# Mutating a nanobody against a NIPSNAP protein

The target is a NIPSNAP protein from Epibacterium ulvae. The site combines helices with neighbouring strands and loops, where prolines and methionines lie among charged side chains.

Target sequence: MILEIRTYRLQPSLRDEFLNFFTEVNAPALRAGGMRVSEPMTDLDEPDIVHWIRGFSSLADRDRIKDAFYDTDIWHNEIEPIVMPMIVEMTVKLVEGEMPQLFLASS

Starting nanobody: QVQLVESGGGLVQAGGSLRLSCAASGFTFSRYAMYWYRQAPGKEREWVAAISPVGGITRYADSVKGRFTISRDNAKNTVYLQMNSLKPEDTAVYYCNVNLYSDGEIIGTYWGQGTQVTVSA

Predicted complex (target, then binder):
């Protein structure tokens, strides 16, 4: 499995707003678009840093699924205008492995 | 080519006011949040203010709340920082900043060259 480990530095004091929007809106939309998405994690040292993971079956599936999702009206009109302005800096590490069961939403 | 050009800095006495401008080009200005940062001599660059793409949401560092106002004119591709009740500790080079993004990724981070603000006692 291909995983993206994503680390975001947010605008000051926006962490709780970001987590609420991510959990209630952004992550559900990503999952509906065919992505495996972890619960968000807060950094213990930096109060404005958050982490999350998403997974794909292959690099080709990653490209195809991301391209399809980021072409949607829900992304352009409802998610991008809210979430992207909250992010000051992002780091993405692309790794091969499996998503630990503890990071998945309860079913 | 993305360009950010700050202007409006200068020398002012404590208690005075200045308005900074940042002219932006090379990208769709109305799509992106804009930021002001500052760097005083011997200090790290620090965030000052942020404004949402449409201008409806503004945020400020605690040290400038109530004294500074960020605004934007999307028809003129310009972001402003109105600085009132200036203090010597506001002395710094002021930078405007933008993150461009596509498909959920930041694809570029851009800074202006900065404008000097000096507040004398």
């Amino acid at each position: 499995m291909i995983l993206e480990i994503r680390t975001y530095r947010l605008q000051p004091s926006l962490r709780d707003e970001f987590l609420n929007f991510f959990t209630e809106v952004n992550a559900p939309a990503l999952r509906a678009g065919g992505m495996r998405v972890s619960e968000p994690m807060t950094d213990l040292d930096e109060p404005d840093i958050v982490h999350w993971i998403r997974g794909f079956s292959s690099l080709a599936d990653r490209d195809r699924i991301k391209d399809a999702f980021y072409d949607t009206d829900i992304w352009h009109n409802e998610i991008e205008p809210i979430v992207m302005p909250m992010i000051v800096e992002m780091t993405v590490k692309l790794v091969e492995g499996e998503m630990p069961q503890l990071f998945l939403a309860s079913s | 080519q993305v360009q950010l050009v700050e202007s409006g800095g200068g020398l002012v006495q404590a208690g005075g006011s200045l308005r900074l401008s940042c002219a932006a080009s090379g990208f769709t200005f109305s799509r992106y949040a804009m930021y002001w940062y500052r760097q005083a001599p011997g200090k790290e660059r620090e965030w000052v203010a942020a404004i949402s793409p449409v201008g409806g949401i503004t945020r400020y560092a605690d040290s400038v709340k109530g004294r500074f106002t960020i605004s934007r004119d999307n028809a003129k591709n310009t972001v402003y920082l109105q600085m009132n009740s200036l203090k010597p500790e506001d002395t710094a080079v002021y930078y405007c900043n933008v993150n461009l993004y596509s498909d959920g990724e930041i694809i570029g981070t851009y800074w202006g060259q900065g404008t000097q603000v000096t507040v004398s006692a």

Structures and outcomes alike are computed, not measured: each binding change reflects how a model rates the predicted interface. Numbering is sequential along each chain, not by an antibody scheme. Residues belong to the nanobody unless marked as the target's. Each mutant is made from the incumbent, the best design so far.

1. Y35L, P53Y, R59I and Y101L span all three CDR loops. Y35 touches target Q11 and P85, P53 target P85, R59 target L14 and E17, and Y101 target E80 and M84. Judged against the starting design, the predicted hold is far looser. The pose shifts, L35 hardly reaches the target, and I59 trades a salt bridge with target E17 for contact with target P85. Lost polar links may contribute.

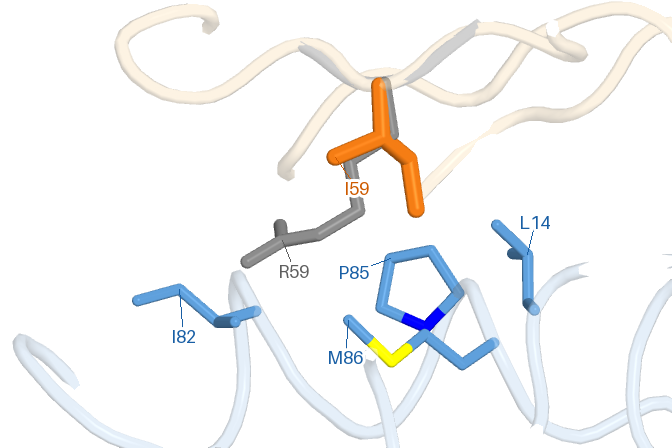
R59I near target L14, I82, P85 and M86, with the old binder laid onto the new pose, the old side chain gray, the new orange and target residues blue. These views use one predicted model apiece and draw its polar contacts as dashes; the text goes by what most predictions agree on, which may be fewer bonds.

2. A33I, R59W, D103M and E105W add hydrophobic bulk. A33 rests on target P85, R59 pairs with target E17, D103 touches target Y70, and E105 pairs with target R6 and K66. Next to the incumbent, this mutant is predicted to bind far worse. No reliable pose emerges, so contacts cannot explain why.

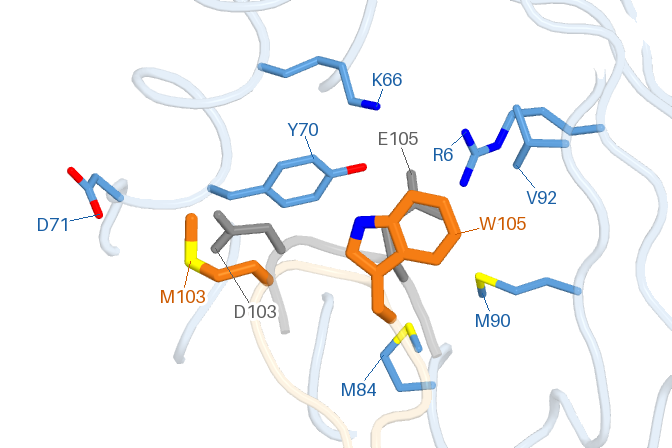
E105W and D103M, with target R6, K66, Y70 and M90.

3. Y101F, D103G and G104L alter CDR3. Y101 lies against target E80 and M84, D103 sits near target D67, and the G104 backbone hydrogen-bonds to target R6. All told, modelled binding is weaker. In a different pose, F101 also reaches target Y70 and W75, but L104 lacks the backbone bond, which may matter more.

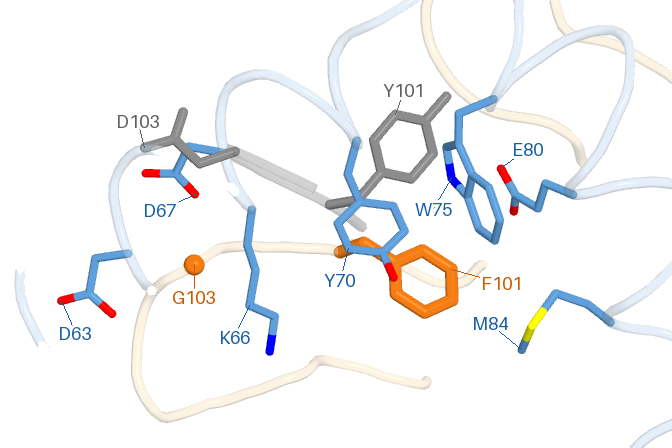
Y101F and D103G near target D67, Y70, W75 and E80, with the old binder laid onto the new pose.

4. R59Y in CDR2 joins D103R and G108D in CDR3. R59 contacts target L14 and E17, D103 faces the like charge of target D67, and G108 has no steady contact. Predicted affinity rises, and all three mutations carry forward. Y59 spreads across target L14, E17, P85 and M86 and hydrogen-bonds to the target I82 backbone. R103 forms a salt bridge with target D67, while D108 stays unengaged. Broader packing and relief of repulsion could both help.

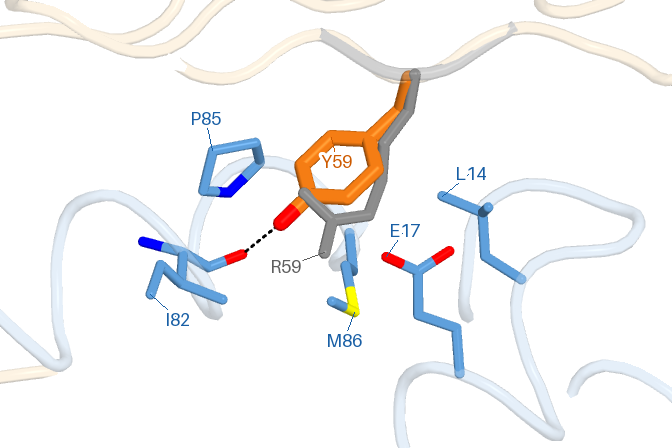
R59Y near target L14, E17, I82, P85 and M86, with the old binder laid onto the new pose.

5. Y35N, R103G and E105V shorten three side chains. Y35 contacts target Q11, M84 and P85, R103 pairs with target D67, and E105 pairs with target R6 but lies near target E4. On this prediction, binding would be stronger, and the mutant becomes the incumbent. N35 hydrogen-bonds to target Q11, V105 meets target M90, and G103 only grazes target Y70. A compact polar contact and nonpolar packing may outweigh the lost salt bridges.

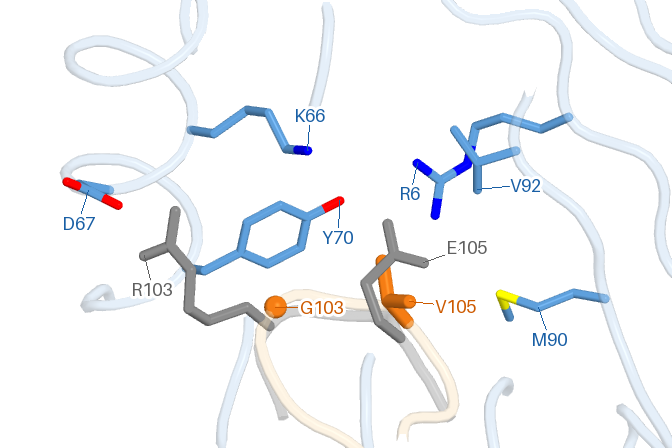
E105V and R103G, with target R6, D67, Y70 and M90.

6. R31E, S52P and I106N each change a different CDR. R31 pairs with target E80, S52 touches target P81, and I106 lies along target I87, E89 and M90. In the model, these mutations seem to hurt binding greatly. E31 loses the salt bridge, N106 merely brushes target M84, and N99 loses its bond to the target I87 backbone. Charge reversal and lost strand packing are both plausible causes.

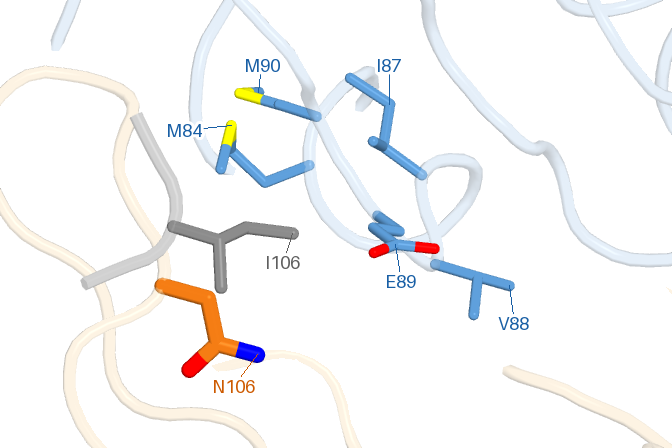
I106N, with target M84, I87, E89 and M90.

7. Y59R, Y101F and G103D come next. Y59 covers the patch around target L14 and M86, Y101 touches target E80 and M84, and G103 grazes target Y70. Against the incumbent, the computed hold is much looser. Of that patch, R59 keeps only target L14, while F101 retains its neighbours and D103 meets target Y70. Losing the broad ring contact at 59 is a likely contributor.

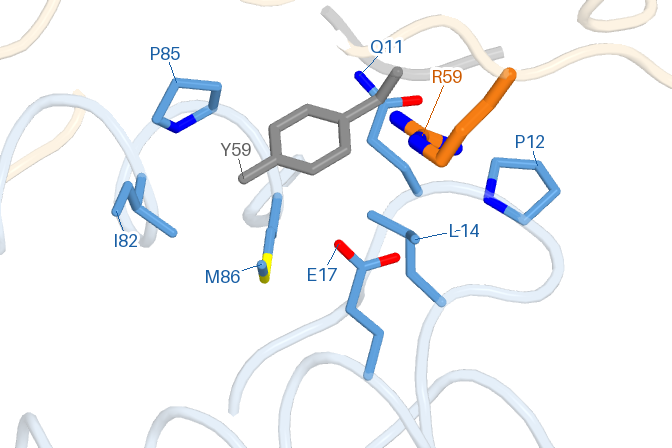
Y59R, with target L14, E17, I82, P85 and M86.

8. S52A, P53D and I57L change residues touching target P81, and G104Q adds a side chain where the backbone bonds to target R6. The mutant is expected to bind far worse than the incumbent. Q104 keeps that bond and adds others to target Y8 and Y70, while D53 nearly leaves target P81 and V105 leaves target M90. The contacts do not clearly explain so large a drop.

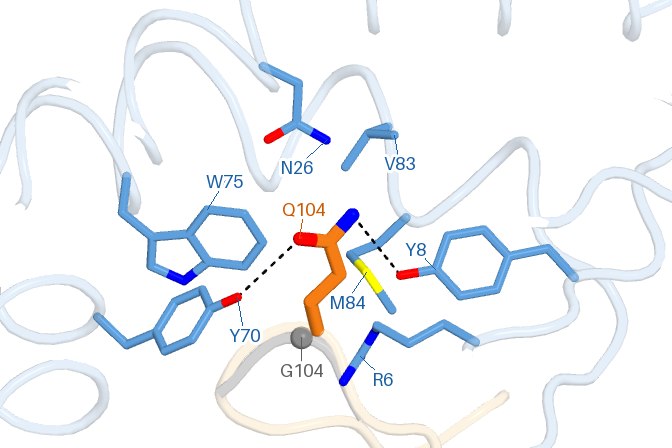
G104Q, with target R6, Y8, Y70, W75 and M84.

9. N35Y, P53N, Y59R and G103K come together. N35 bonds to target Q11, P53 touches target P81, Y59 covers the target L14 patch, and G103 grazes target Y70. Altogether, predicted binding is much weaker. The nanobody sits differently, with Y35 bonding to target E80 and R59 pairing with target E17. These links apparently cannot replace the previous arrangement.

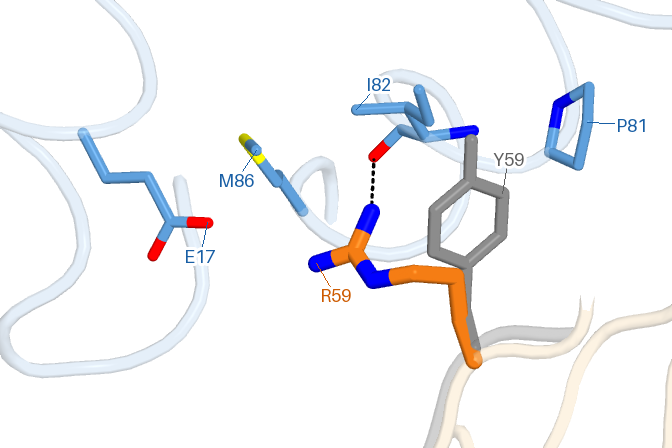
Y59R near target E17, P81, I82 and M86, with the old binder laid onto the new pose.

10. Y101H, G103D and V105Y alter CDR3, where Y101 meets target E80 and M84, G103 skims target Y70, and V105 touches target M90. Computed affinity falls sharply. H101 gains a hydrogen bond to target E80 and Y105 reaches target V92, but D103 sits close to acidic target D67. Repulsion may be part of the cost.

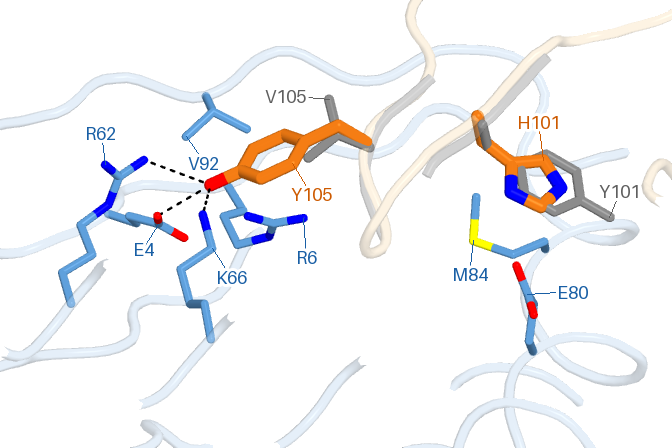
V105Y and Y101H, with target R6, E80, M84 and V92.

11. S52I, P53F and G104F enlarge two residues touching target P81 and the glycine bonded to target R6. On this prediction, binding would be far weaker. F104 reaches among target Y8, W52, Y70 and W75, yet R31 loses its salt bridge and I57 leaves target P81 and I82. The added bulk may disturb neighbouring contacts.

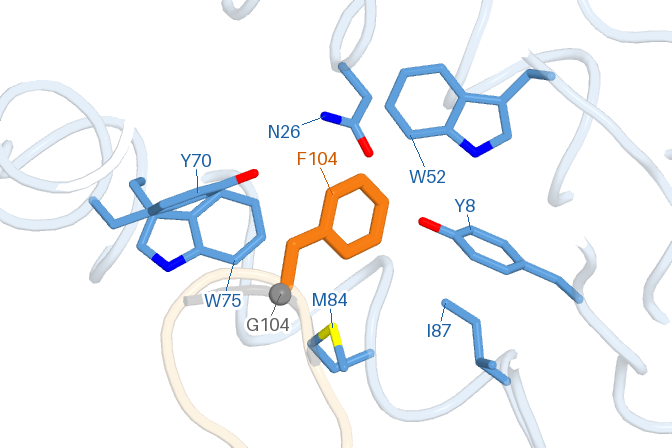
G104F, with target Y8, W52, Y70, W75 and M84.

12. A33F, Y59R and G104Y replace the alanine on target P85, the tyrosine over the target L14 patch, and the glycine bonded to target R6. The combination seems to hurt modelled binding badly. The pose shifts: F33 reaches target Q11 and L14, W47 loses both, and R59 pairs with target E17. Y104 lacks the backbone bond. Crowding by F33 is one possible cause among several.

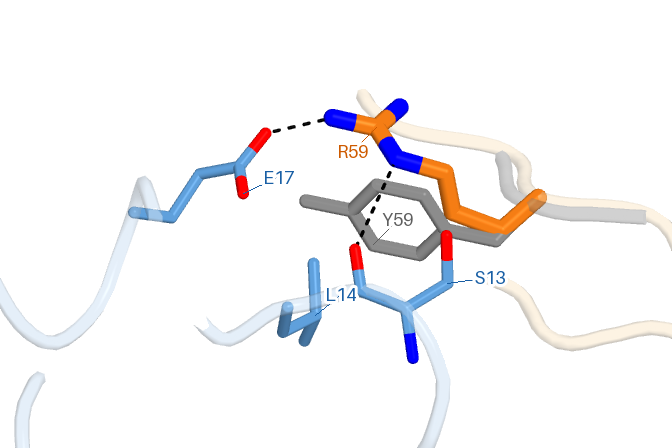
Y59R near target S13, L14 and E17, with the old binder laid onto the new pose.

13. R31K and N35R in CDR1 accompany G103F. R31 pairs with target E80, N35 bonds to target Q11, and G103 grazes target Y70. Judged against the incumbent, the predicted hold is far looser. K31 scarcely reaches target E80, R35 switches to the backbone of target M84 and I87, and F103 meets target D67 and Y70. The original polar partners may be worth more than these replacements.

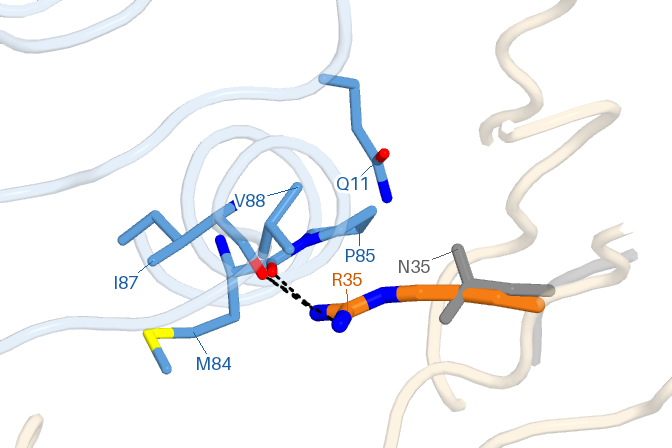
N35R, with target Q11, M84, P85 and I87.

14. S52A and P53N change CDR2 residues touching target P81, while L100I and S102R change CDR3 residues without steady contacts. This mutant is predicted to bind better than the incumbent and replaces it. A52 stays on target P81, N53 eases away, and V54 moves into contact with it. I100 and R102 remain unengaged, and I57 and V105 lose some packing. The contacts offer no clear explanation, though loop shape could matter.

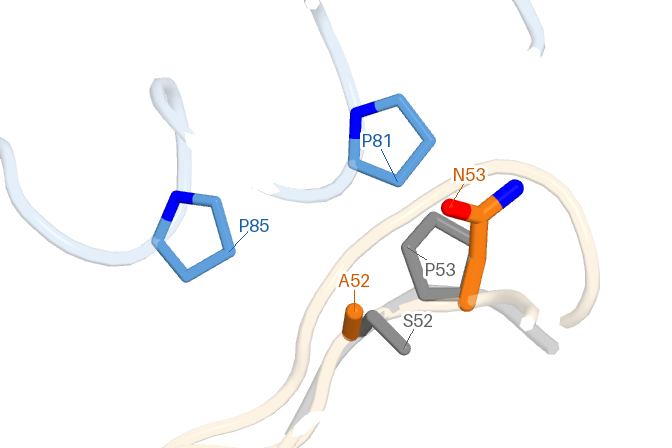
S52A and P53N, with target P81 and P85.

15. N53T, Y101F and V105T are modest substitutions. N53 grazes target P81, Y101 rests on target E80 and M84, and V105 skims target R6, M84 and M90. All told, computed binding is weaker. T53 and F101 keep similar contacts, and T105 bonds to target R6 and packs against target M90. Nothing in these contacts accounts for the decline.

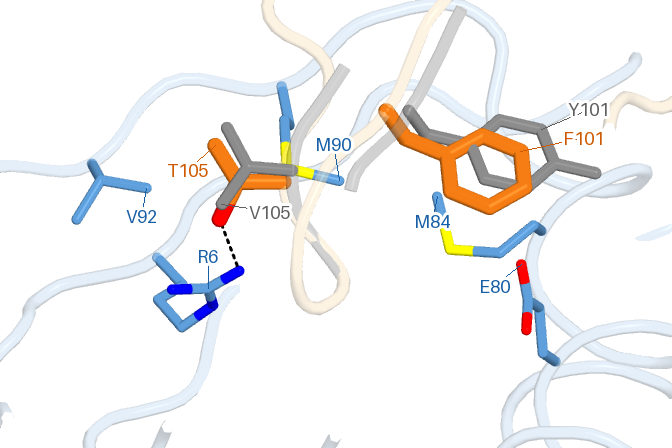
V105T and Y101F, with target R6, E80, M84 and M90.

16. Y59W, G103F and V105W introduce large rings. Y59 covers its patch and bonds to the target I82 backbone, while G103 and V105 touch the target only lightly. Predicted affinity falls. W59 hydrogen-bonds to target E17 instead, F103 meets target Y70, and W105 lies along target M90 to V92. A52 and I57 leave target P81 and N99 loses its bond to target V88, suggesting that the rings disturb the surrounding fit.

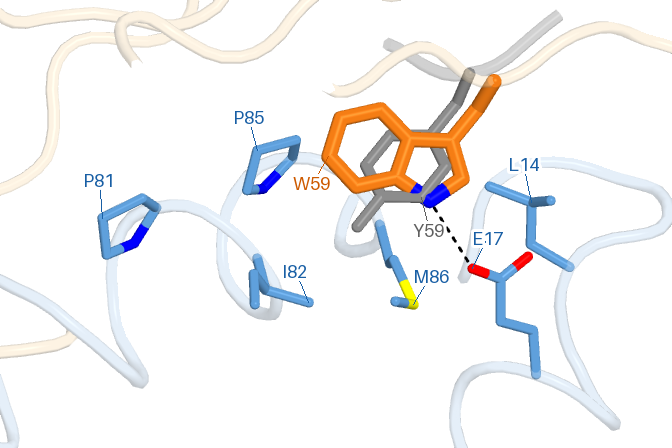
Y59W, with target L14, E17, I82, P85 and M86.

17. V54P, Y101V and G103E change the valine on target P81, the tyrosine on target E80 and M84, and the glycine skimming target Y70 and W75. On this prediction, binding would be much weaker. P54 has no steady contact, V101 keeps only target M84, and E103 approaches target D67. Reduced packing and charge repulsion probably combine.

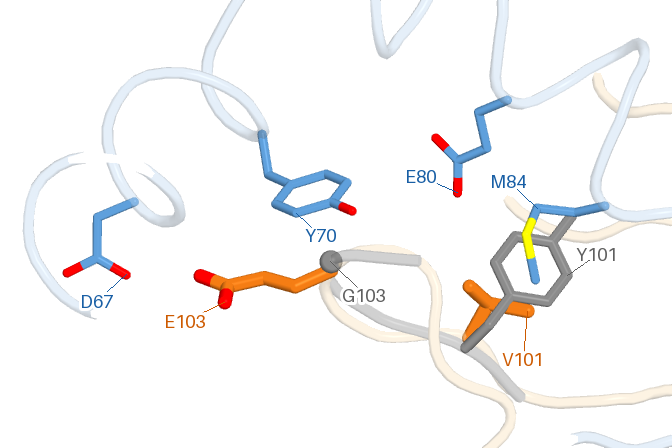
Y101V and G103E, with target D67, Y70, E80 and M84.

The overall best is mutant 14, predicted to bind far better than the start, with a confidently modelled interface. Relative to the start, it carries Y35N, S52A, P53N, R59Y, L100I, S102R, D103G, E105V and G108D.

Final nanobody: QVQLVESGGGLVQAGGSLRLSCAASGFTFSRYAMNWYRQAPGKEREWVAAIANVGGITYYADSVKGRFTISRDNAKNTVYLQMNSLKPEDTAVYYCNVNIYRGGVIIDTYWGQGTQVTVSA

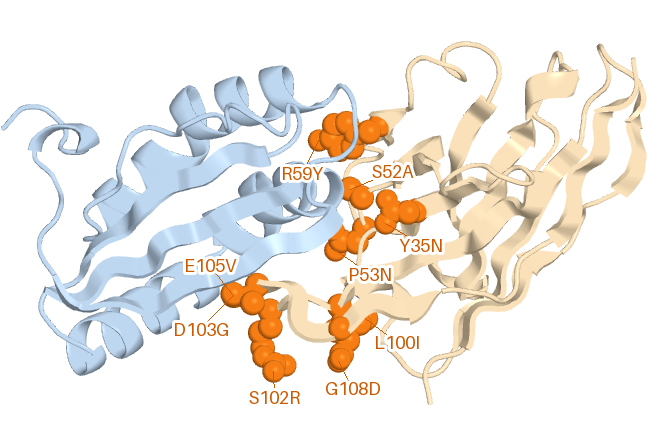
The whole final complex, with the target pale blue, the binder pale orange and side chains that differ from the start as orange spheres.

Because mutations always come in groups, what this target wants at any one position is an inference. The predictions favor tyrosine at 59, combining ring packing on target L14, P85 and M86 with a hydrogen bond to the target I82 backbone. They favor aliphatic side chains against the helical prolines: A33 on target P85, and A52, V54 and I57 around target P81. Target Q11 takes hydrogen bonds from compact, polar N35 and framework Y37, with W47 packed alongside and D62 bonded to target S13.

In CDR3, the predictions favor N99 bonding to the backbone of target I87 and V88, tyrosine at 101 against target E80 and M84, glycine at 103 and 104, and hydrophobic I106 beside target M90. They disfavor arginine at 59, an acid at 103 near target D67, side chains at 104, and bulk that gains contacts at its neighbours' expense.